# Mutating a minibinder against Sphingomonas inositol monophosphatase

Target, inositol monophosphatase from Sphingomonas: MSQLLHLVFGGRVKDPMGLDFVDPSNLDVVGIFPDYASAEKAWRGAAQRTVDDAEMKYVVVHLHRLMEPTL

Starting minibinder: SKYDEKELMKVLNILEKVINEIEKEVKKKKKKVKIDFKLMKIVTSILKIMLKKGLISDKDIKTLIDILKDIIKELKEKLDEVKNN

Structure prediction before any mutation:
Amino acid sequence: MSQLLHLVFGGRVKDPMGLDFVDPSNLDVVGIFPDYASAEKAWRGAAQRTVDDAEMKYVVVHLHRLMEPTL
Amino acid sequence: SKYDEKELMKVLNILEKVINEIEKEVKKKKKKVKIDFKLMKIVTSILKIMLKKGLISDKDIKTLIDILKDIIKELKEKLDEVKNN
Repeated sequence: MSQLLHLVFGGRVKDPMGLDFVDPSNLDVVGIFPDYASAEKAWRGAAQRTVDDAEMKYVVVHLHRLMEPTL
Repeated sequence: SKYDEKELMKVLNILEKVINEIEKEVKKKKKKVKIDFKLMKIVTSILKIMLKKGLISDKDIKTLIDILKDIIKELKEKLDEVKNN
């Protein structure tokens, strides 16, 4: 059972250069995806829907590699 | 299944505890590690919320249990390394 799961979520960040969310209990959870391509498509859609809000930031997390540094 | 849901919640609670223990030991011993504790805590919280809301398919629940058990094993090995430096 080799599994590749990706979590896509976002929220308002205190600093556009980081991942310090203003309210970590109220994040926009986009979903869990079985491959990077579908996760990236979901990520791009969320970013486009919030393009006019510079404080919103979306990320893709590789759940199967959670110990590895994020980009 | 209800059994798989209970197992995943148990695994997520263990993960949360181990993450906190490593962070404490890393700070206590002033070690540099390449672990993003803040992100790991956020992901753990999100997964618990999604599970409680029934937003994770049975297939993904089983997959997550396997993935997270492997991560917990790696974290416990890292914790032992930090403690035994």

All structures and binding outcomes described here were computed rather than measured.

## L39S and I67K

The first variant combined L39S in helix 2 with I67K in helix 3, and predicted binding was far weaker. The binder's L39 had rested against target F9 and T70, and its I67 against target Q3, L5 and H64. Neither the small serine nor the charged lysine held a lasting contact. Lost hydrophobic packing was the likely cause, and the starting design remained the current lead.

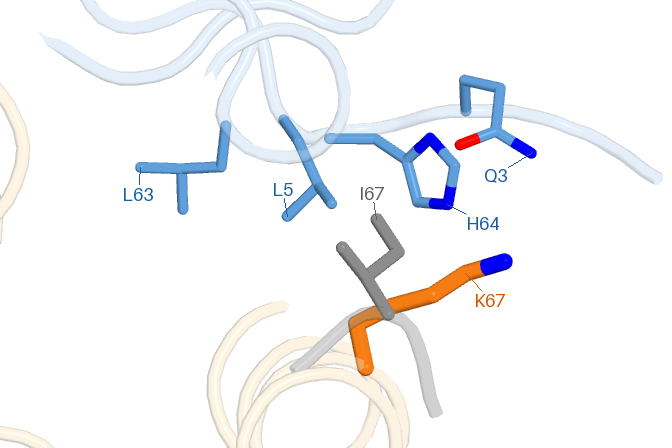
I67K is shown near target Q3, L5, L63 and H64, with the old side chain gray, the new one orange and target residues blue. Throughout, dashed lines are the polar contacts of just the one model drawn; only those that persist from model to model count as bonds in the text.

## T63L and L64Q

With T63L and L64Q in helix 3, predicted affinity fell. Leucine at binder position 63 kept threonine's contact with target L5 but lost Q3, as did binder I67. The glutamine still met target L5 and also reached target L63, though placing a polar amide among leucines may have cost more than it gained.

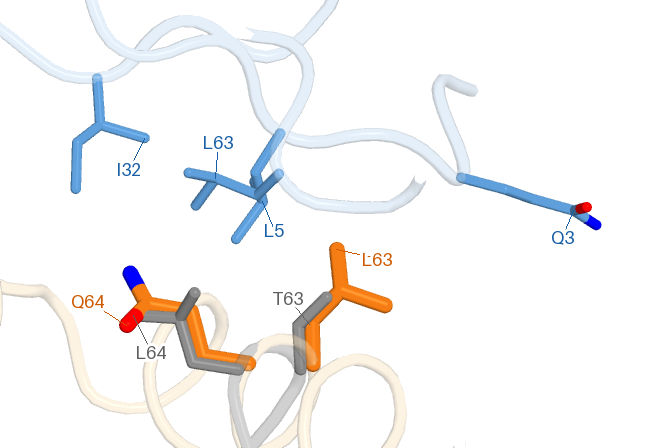
T63L and L64Q appear beside target Q3, L5, I32 and L63.

## V43L and D66I

A variant carrying V43L and D66I underperformed in silico. In helix 2, V43 had fitted against target L7, V61 and L66; leucine kept L66 but traded the two strand residues for L63 in a target loop. The longer side chain may have suited this spot poorly. Binder I66 settled against target Q3 and binder T63 gained a hydrogen bond to the backbone of target S2, without making up the difference.

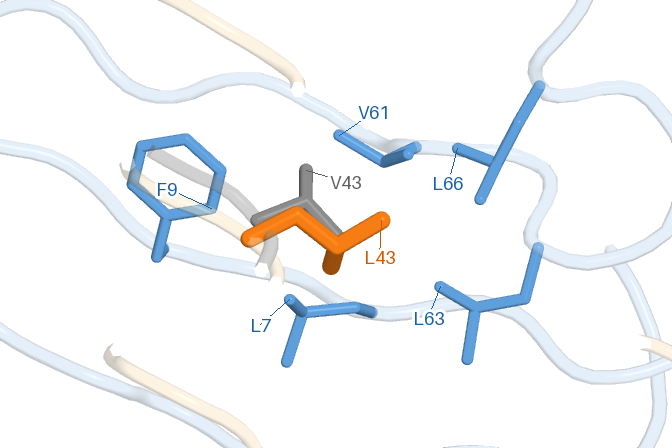
V43L is drawn among target L7, F9, V61, L63 and L66.

## D36N, I46F and E74M

Together, D36N, I46F and E74M were predicted to destabilize the complex greatly. Phenylalanine at position 46 in helix 2 retained target L7, F9 and V29 but lost L27, while binder L39 came away from target F9. The bulky ring may have shifted how the helix sat. Binder M74 made fuller contact with target M67, and loop position 36 stayed clear of the target.

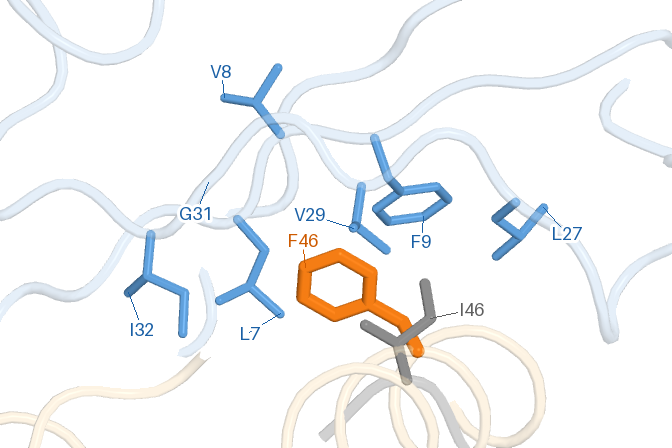
I46F is shown with nearby target residues, including L7, F9, L27 and V29.

## V43L and I71M

Pairing V43L with I71M made predicted binding much weaker. Binder L43 again gave up target L7 and V61 for L63, and binder I67 lost target Q3. In helix 3, M71 lay against target L66 as isoleucine had. The repeated shift suggested that valine fitted position 43 better, although V43L was never tested alone.

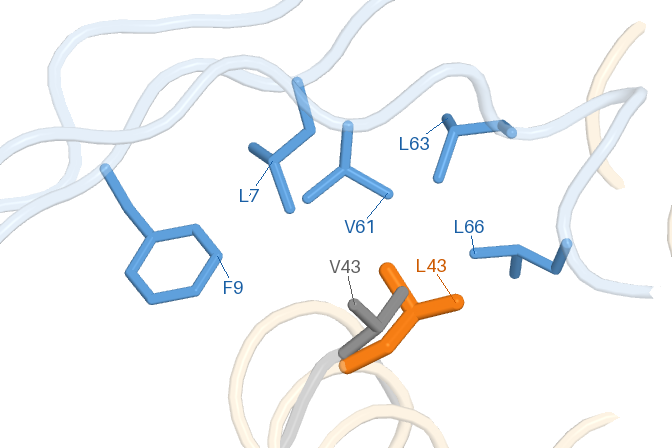
V43L appears with target L7, F9, V61, L63 and L66.

## T63I and D66V

T63I and D66V left predicted affinity essentially unchanged. Isoleucine, branched at its beta carbon like threonine, preserved the contacts with target Q3 and L5. Valine gave up the glancing contact of binder D66 with target Q3, which apparently mattered little. Neither mutation was carried forward from this variant.

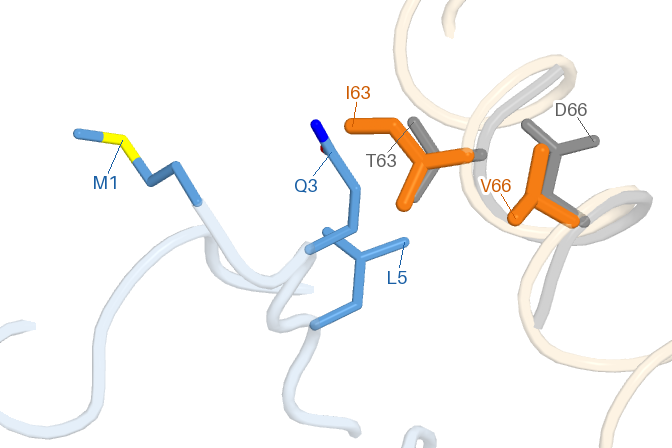
T63I and D66V are drawn near target M1, Q3 and L5.

## K38E, I46V and L64F

Predicted affinity fell sharply with K38E, I46V and L64F. In helix 2, K38 had formed a salt bridge with target D20; glutamate, which shares the charge of D20, lay against target L19 instead. The shorter V46 lost target L27, while binder L39 and V43 lost target F9 and L7, respectively. Binder F64 added contacts with target I32 and L63, but the losses along helix 2 probably outweighed them.

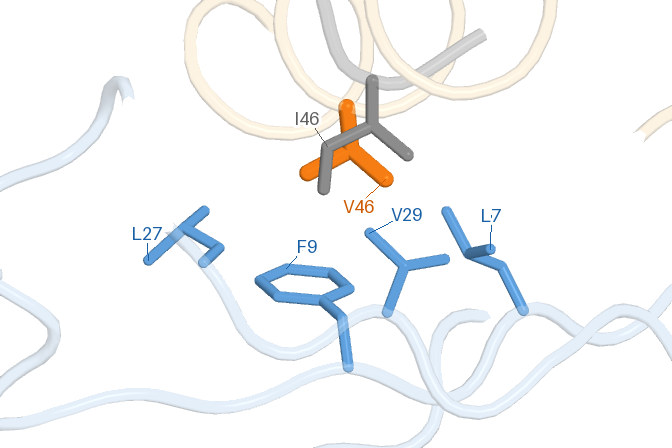
I46V is shown facing target L7, F9, L27 and V29.

## K38G, L39I and L47A

The helix 2 mutations K38G, L39I and L47A weakened predicted binding. Glycine removed the salt bridge to target D20 and may also have loosened the helix. Binder I39 met target L19 in place of F9 and T70, and alanine gave up leucine's light touch on target I32 and L63. Any of these could have contributed.

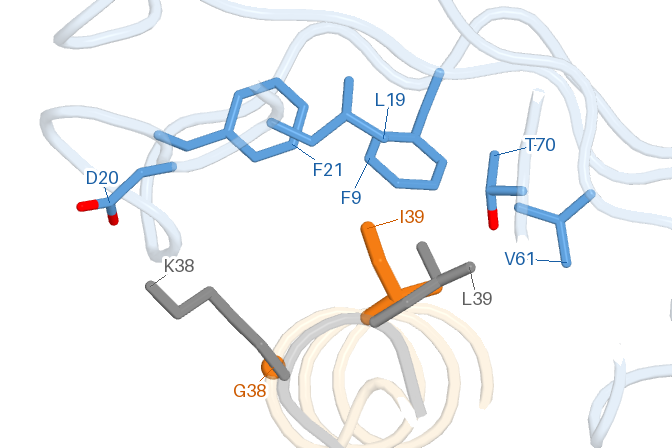
L39I and K38G appear with target F9, L19, D20, F21, V61 and T70.

## M40S and T63N

M40S with T63N was predicted to destabilize the complex. From helix 2, M40 had lain across target L66 and M67, which the short serine only grazed. Binder N63 formed a hydrogen bond to target Q3 but left L5. A new polar contact seemed a poor exchange for hydrophobic packing at both sites.

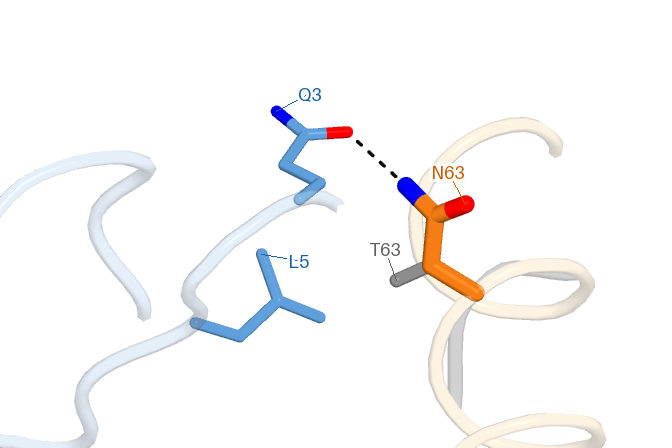
T63N is drawn beside target Q3 and L5.

## I67S and I71V

The variant with I67S and I71V performed about as well as the current lead in silico and was not kept. Serine retained only target H64, losing Q3 and L5, while valine still met target L66. Binder L47 and L64 both gained contact with target L63, perhaps compensating. Position 67 thus tolerated a small polar residue in this setting.

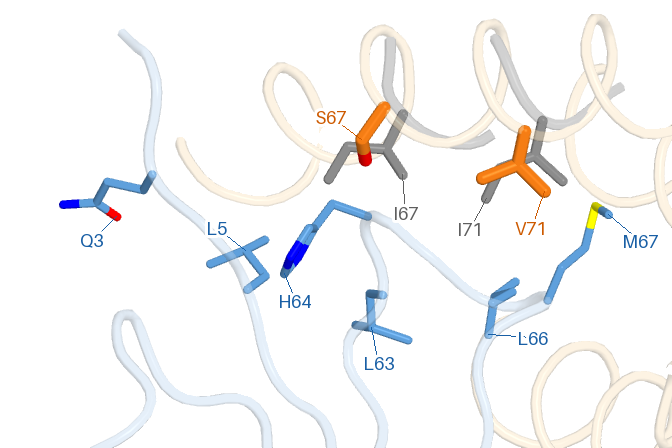
I67S and I71V are shown with target Q3, L5, L63, H64, L66 and M67.

## K34L, L64Q and E74D

Combining K34L, L64Q and E74D lowered predicted affinity. Binder L34, in a loop, made firmer contact with target P69, as D74 did with target M67, while binder T63 lost target Q3. Glutamine remained against target L5. Both variants containing L64Q had now underperformed, suggesting that this position preferred a nonpolar side chain.

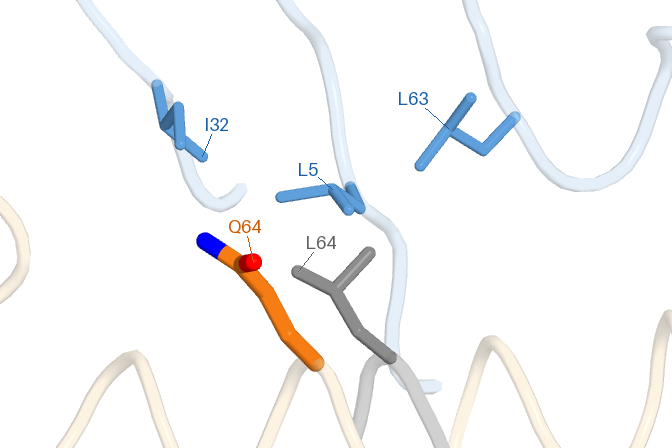
L64Q appears next to target L5, I32 and L63.

## T63I, D66S and D80K

Predicted binding held steady with T63I, D66S and D80K. Isoleucine again maintained the contacts with target Q3 and L5, serine dropped a marginal one with Q3, and binder position 80 lay outside the interface. The starting design was still the current lead.

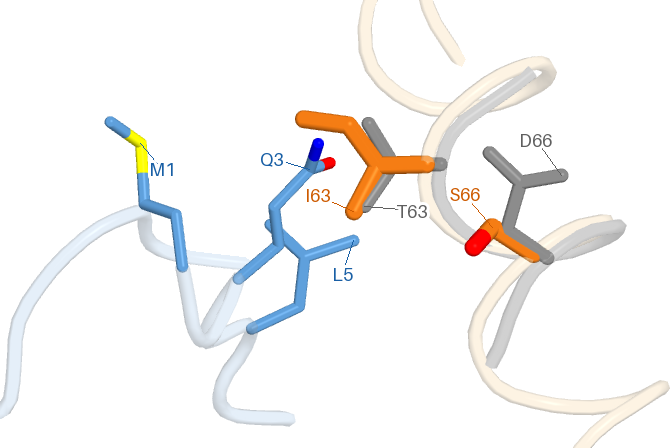
T63I and D66S are drawn with target M1, Q3 and L5.

## L39F and I71T

L39F and I71T were predicted to stabilize the complex, and this variant became the current lead. Phenylalanine kept leucine's contacts with target F9 and T70 and extended to L19 and V61. Nearby, binder I42 moved from target F21 to P24, and binder V43 lost target L7.

Threonine at position 71 only brushed target L66 and M67, where isoleucine had sat firmly on L66. Fuller coverage of a hydrophobic patch by the aromatic ring was therefore the more plausible source of the gain, though neither mutation was isolated. Both were carried forward.

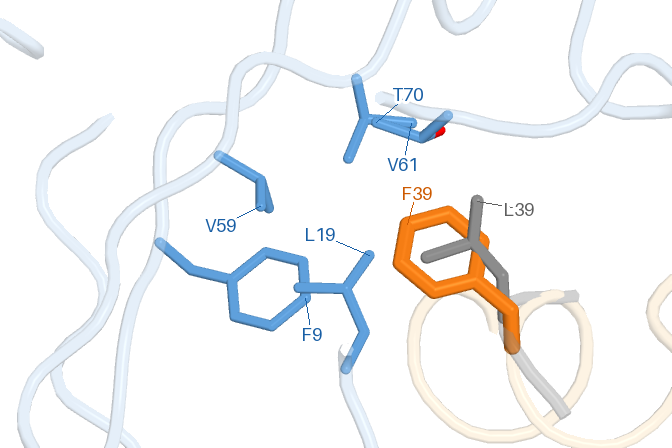
L39F is shown among target F9, L19, V59, V61 and T70.

## L15M and I67L

Adding L15M and I67L to the new lead made no clear difference to predicted affinity. From helix 1, methionine leaned on target L66, which leucine had only skimmed, but binder M40 lost target M67. Binder L67 kept target H64 and released Q3, while binder I42 regained target F21. Gains and losses may have cancelled, and the current lead stood.

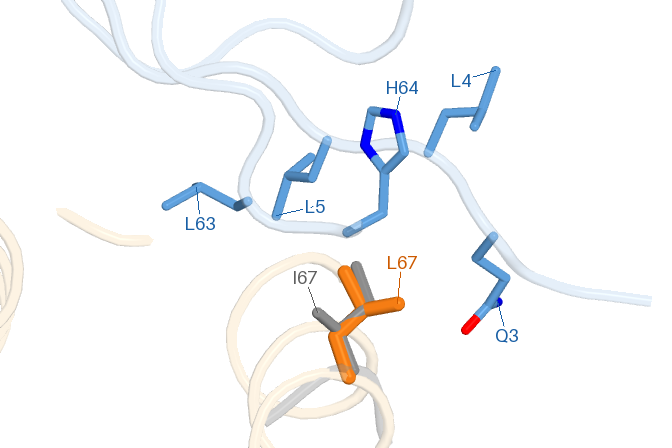
I67L appears near target Q3, L4, L5, L63 and H64.

## L15M and L47G

L15M combined with L47G underperformed the current lead in silico. As before, binder M15 met target L66 and binder M40 lost target M67. Glycine erased the slight contacts of L47 with target I32 and L63. Since L15M had been tolerated in the previous variant, glycine was the likelier liability, perhaps because it made helix 2 less stable.

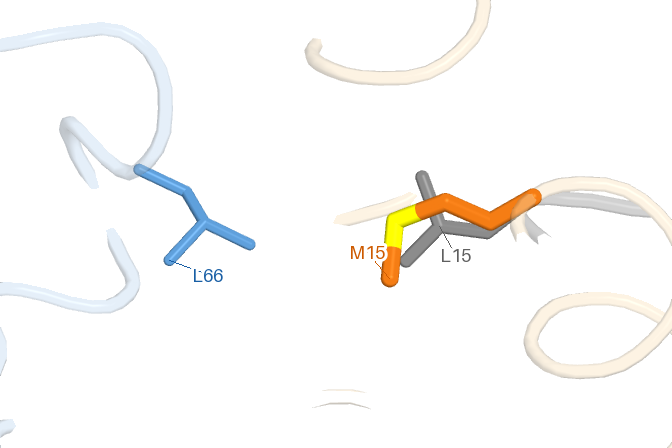
L15M is drawn beside target L66.

## D66F, L68I and E74L

With D66F, L68I and E74L in helix 3, predicted binding stayed level. Phenylalanine exchanged a faint contact with target Q3 for one with M1, and isoleucine lost a faint one with target L66. Leucine rested on target M67, as glutamate did in the current lead. These peripheral positions appeared permissive, and the mutations were not retained.

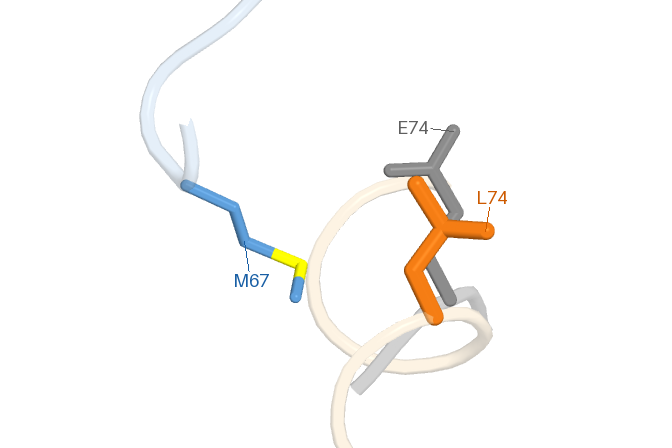
E74L is shown next to target M67.

## M50I, I56Y and I67N

A large drop in predicted affinity followed M50I, I56Y and I67N. Binder I50 still met target V29 and I32, but tyrosine at loop position 56 lost isoleucine's contact with target I32. Asparagine kept target H64 without Q3, and binder L64 left target L5. Given the earlier tolerance of serine at position 67, the loop mutation was a reasonable suspect, though an unconfirmed one.

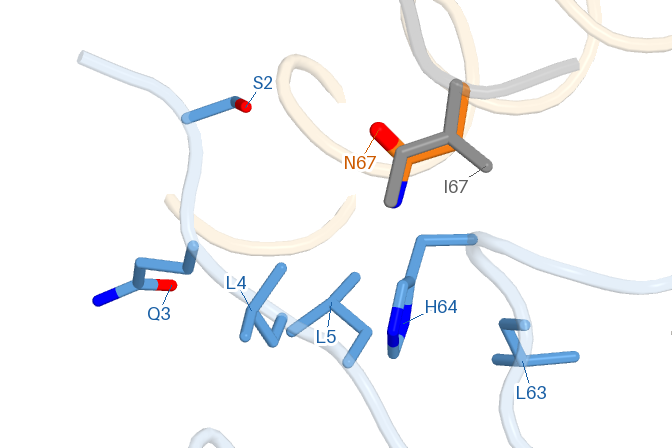
I67N appears with target S2, Q3, L4, L5, L63 and H64.

## L15W and M50V

Predicted binding was weaker with L15W and M50V. In helix 2, methionine had spanned target V29 and I32, whereas the shorter valine reached only I32. Tryptophan settled against target L66, but binder I42 and V43 lost target P24 and V61, respectively. Either the reduced reach or the added bulk could have disturbed the fit.

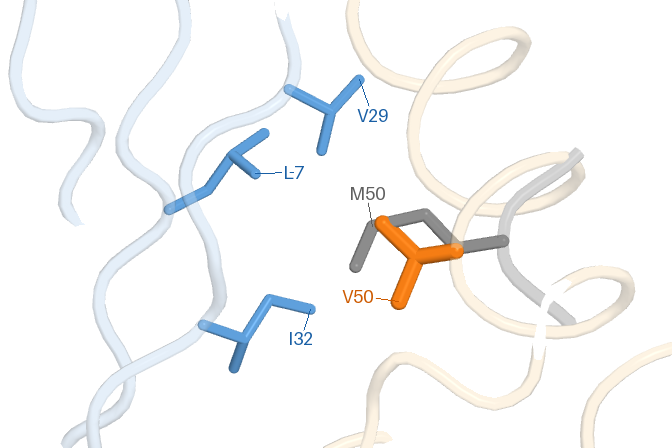
M50V is drawn facing target L7, V29 and I32.

## I22V, T63I and D80E

The variant carrying I22V, T63I and D80E outperformed the current lead in silico and replaced it. Isoleucine at position 63 met target Q3 and L5 just as threonine had, while binder positions 22 in helix 1 and 80 in helix 3 made no lasting contact before or after. The contacts did not explain the gain, and earlier variants containing T63I had been neutral, so no single mutation could be credited.

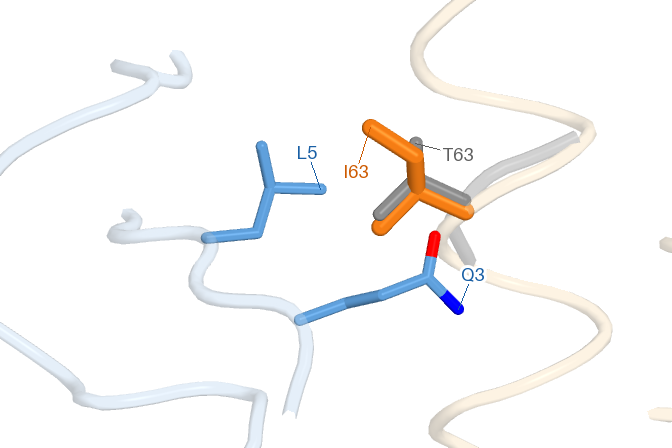
T63I is shown beside target Q3 and L5.

## The design with I22V, L39F, T63I, I71T and D80E

This last variant was the best overall, with far stronger predicted binding than the starting design and a confidently modelled interface.

Final minibinder: SKYDEKELMKVLNILEKVINEVEKEVKKKKKKVKIDFKFMKIVTSILKIMLKKGLISDKDIKILIDILKDTIKELKEKLEEVKNN

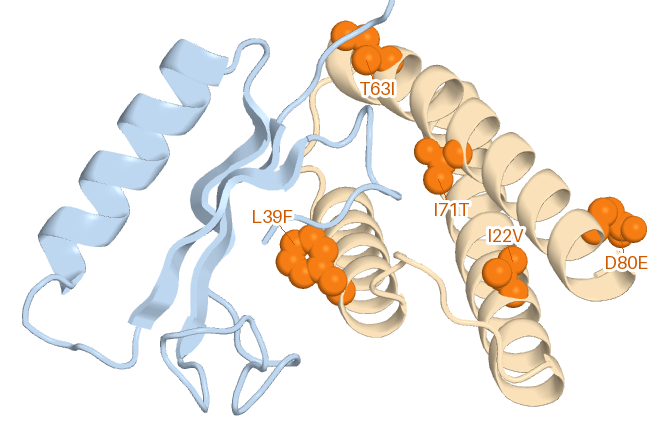
The whole final complex is shown with the target pale blue, the binder pale orange and the side chains that differ from the start as orange spheres.

## What this target wants from a binder

The predictions favored a closely fitted hydrophobic face on helix 2. In the best design, an aromatic F39 covered target F9, L19, V59, V61 and T70, with binder I42 alongside on F9 and P24. Beta-branched V43 and I46 met the target's strands, the long M40 reached target L66 and M67, and M50 spanned target V29 and I32. A positive charge at binder position 38 paired with target D20.

Beyond that helix, the favored arrangement placed binder I56 on target I32, nonpolar residues at positions 63 and 64 on target L5, and binder L75 on target M67. Binder positions 66, 67, 71 and 74 each accepted some substitutions.

Because mutations always came in groups, the cautions are inferences. The predictions disfavored serine or isoleucine at binder position 39, leucine at 43, a larger or smaller residue at 46, shorter ones at 40, 47 and 50, tyrosine at 56, glutamine at 64 and loss of the lysine at 38. They favored keeping the central packing intact, since new contacts at the edges did not make up for disrupting it.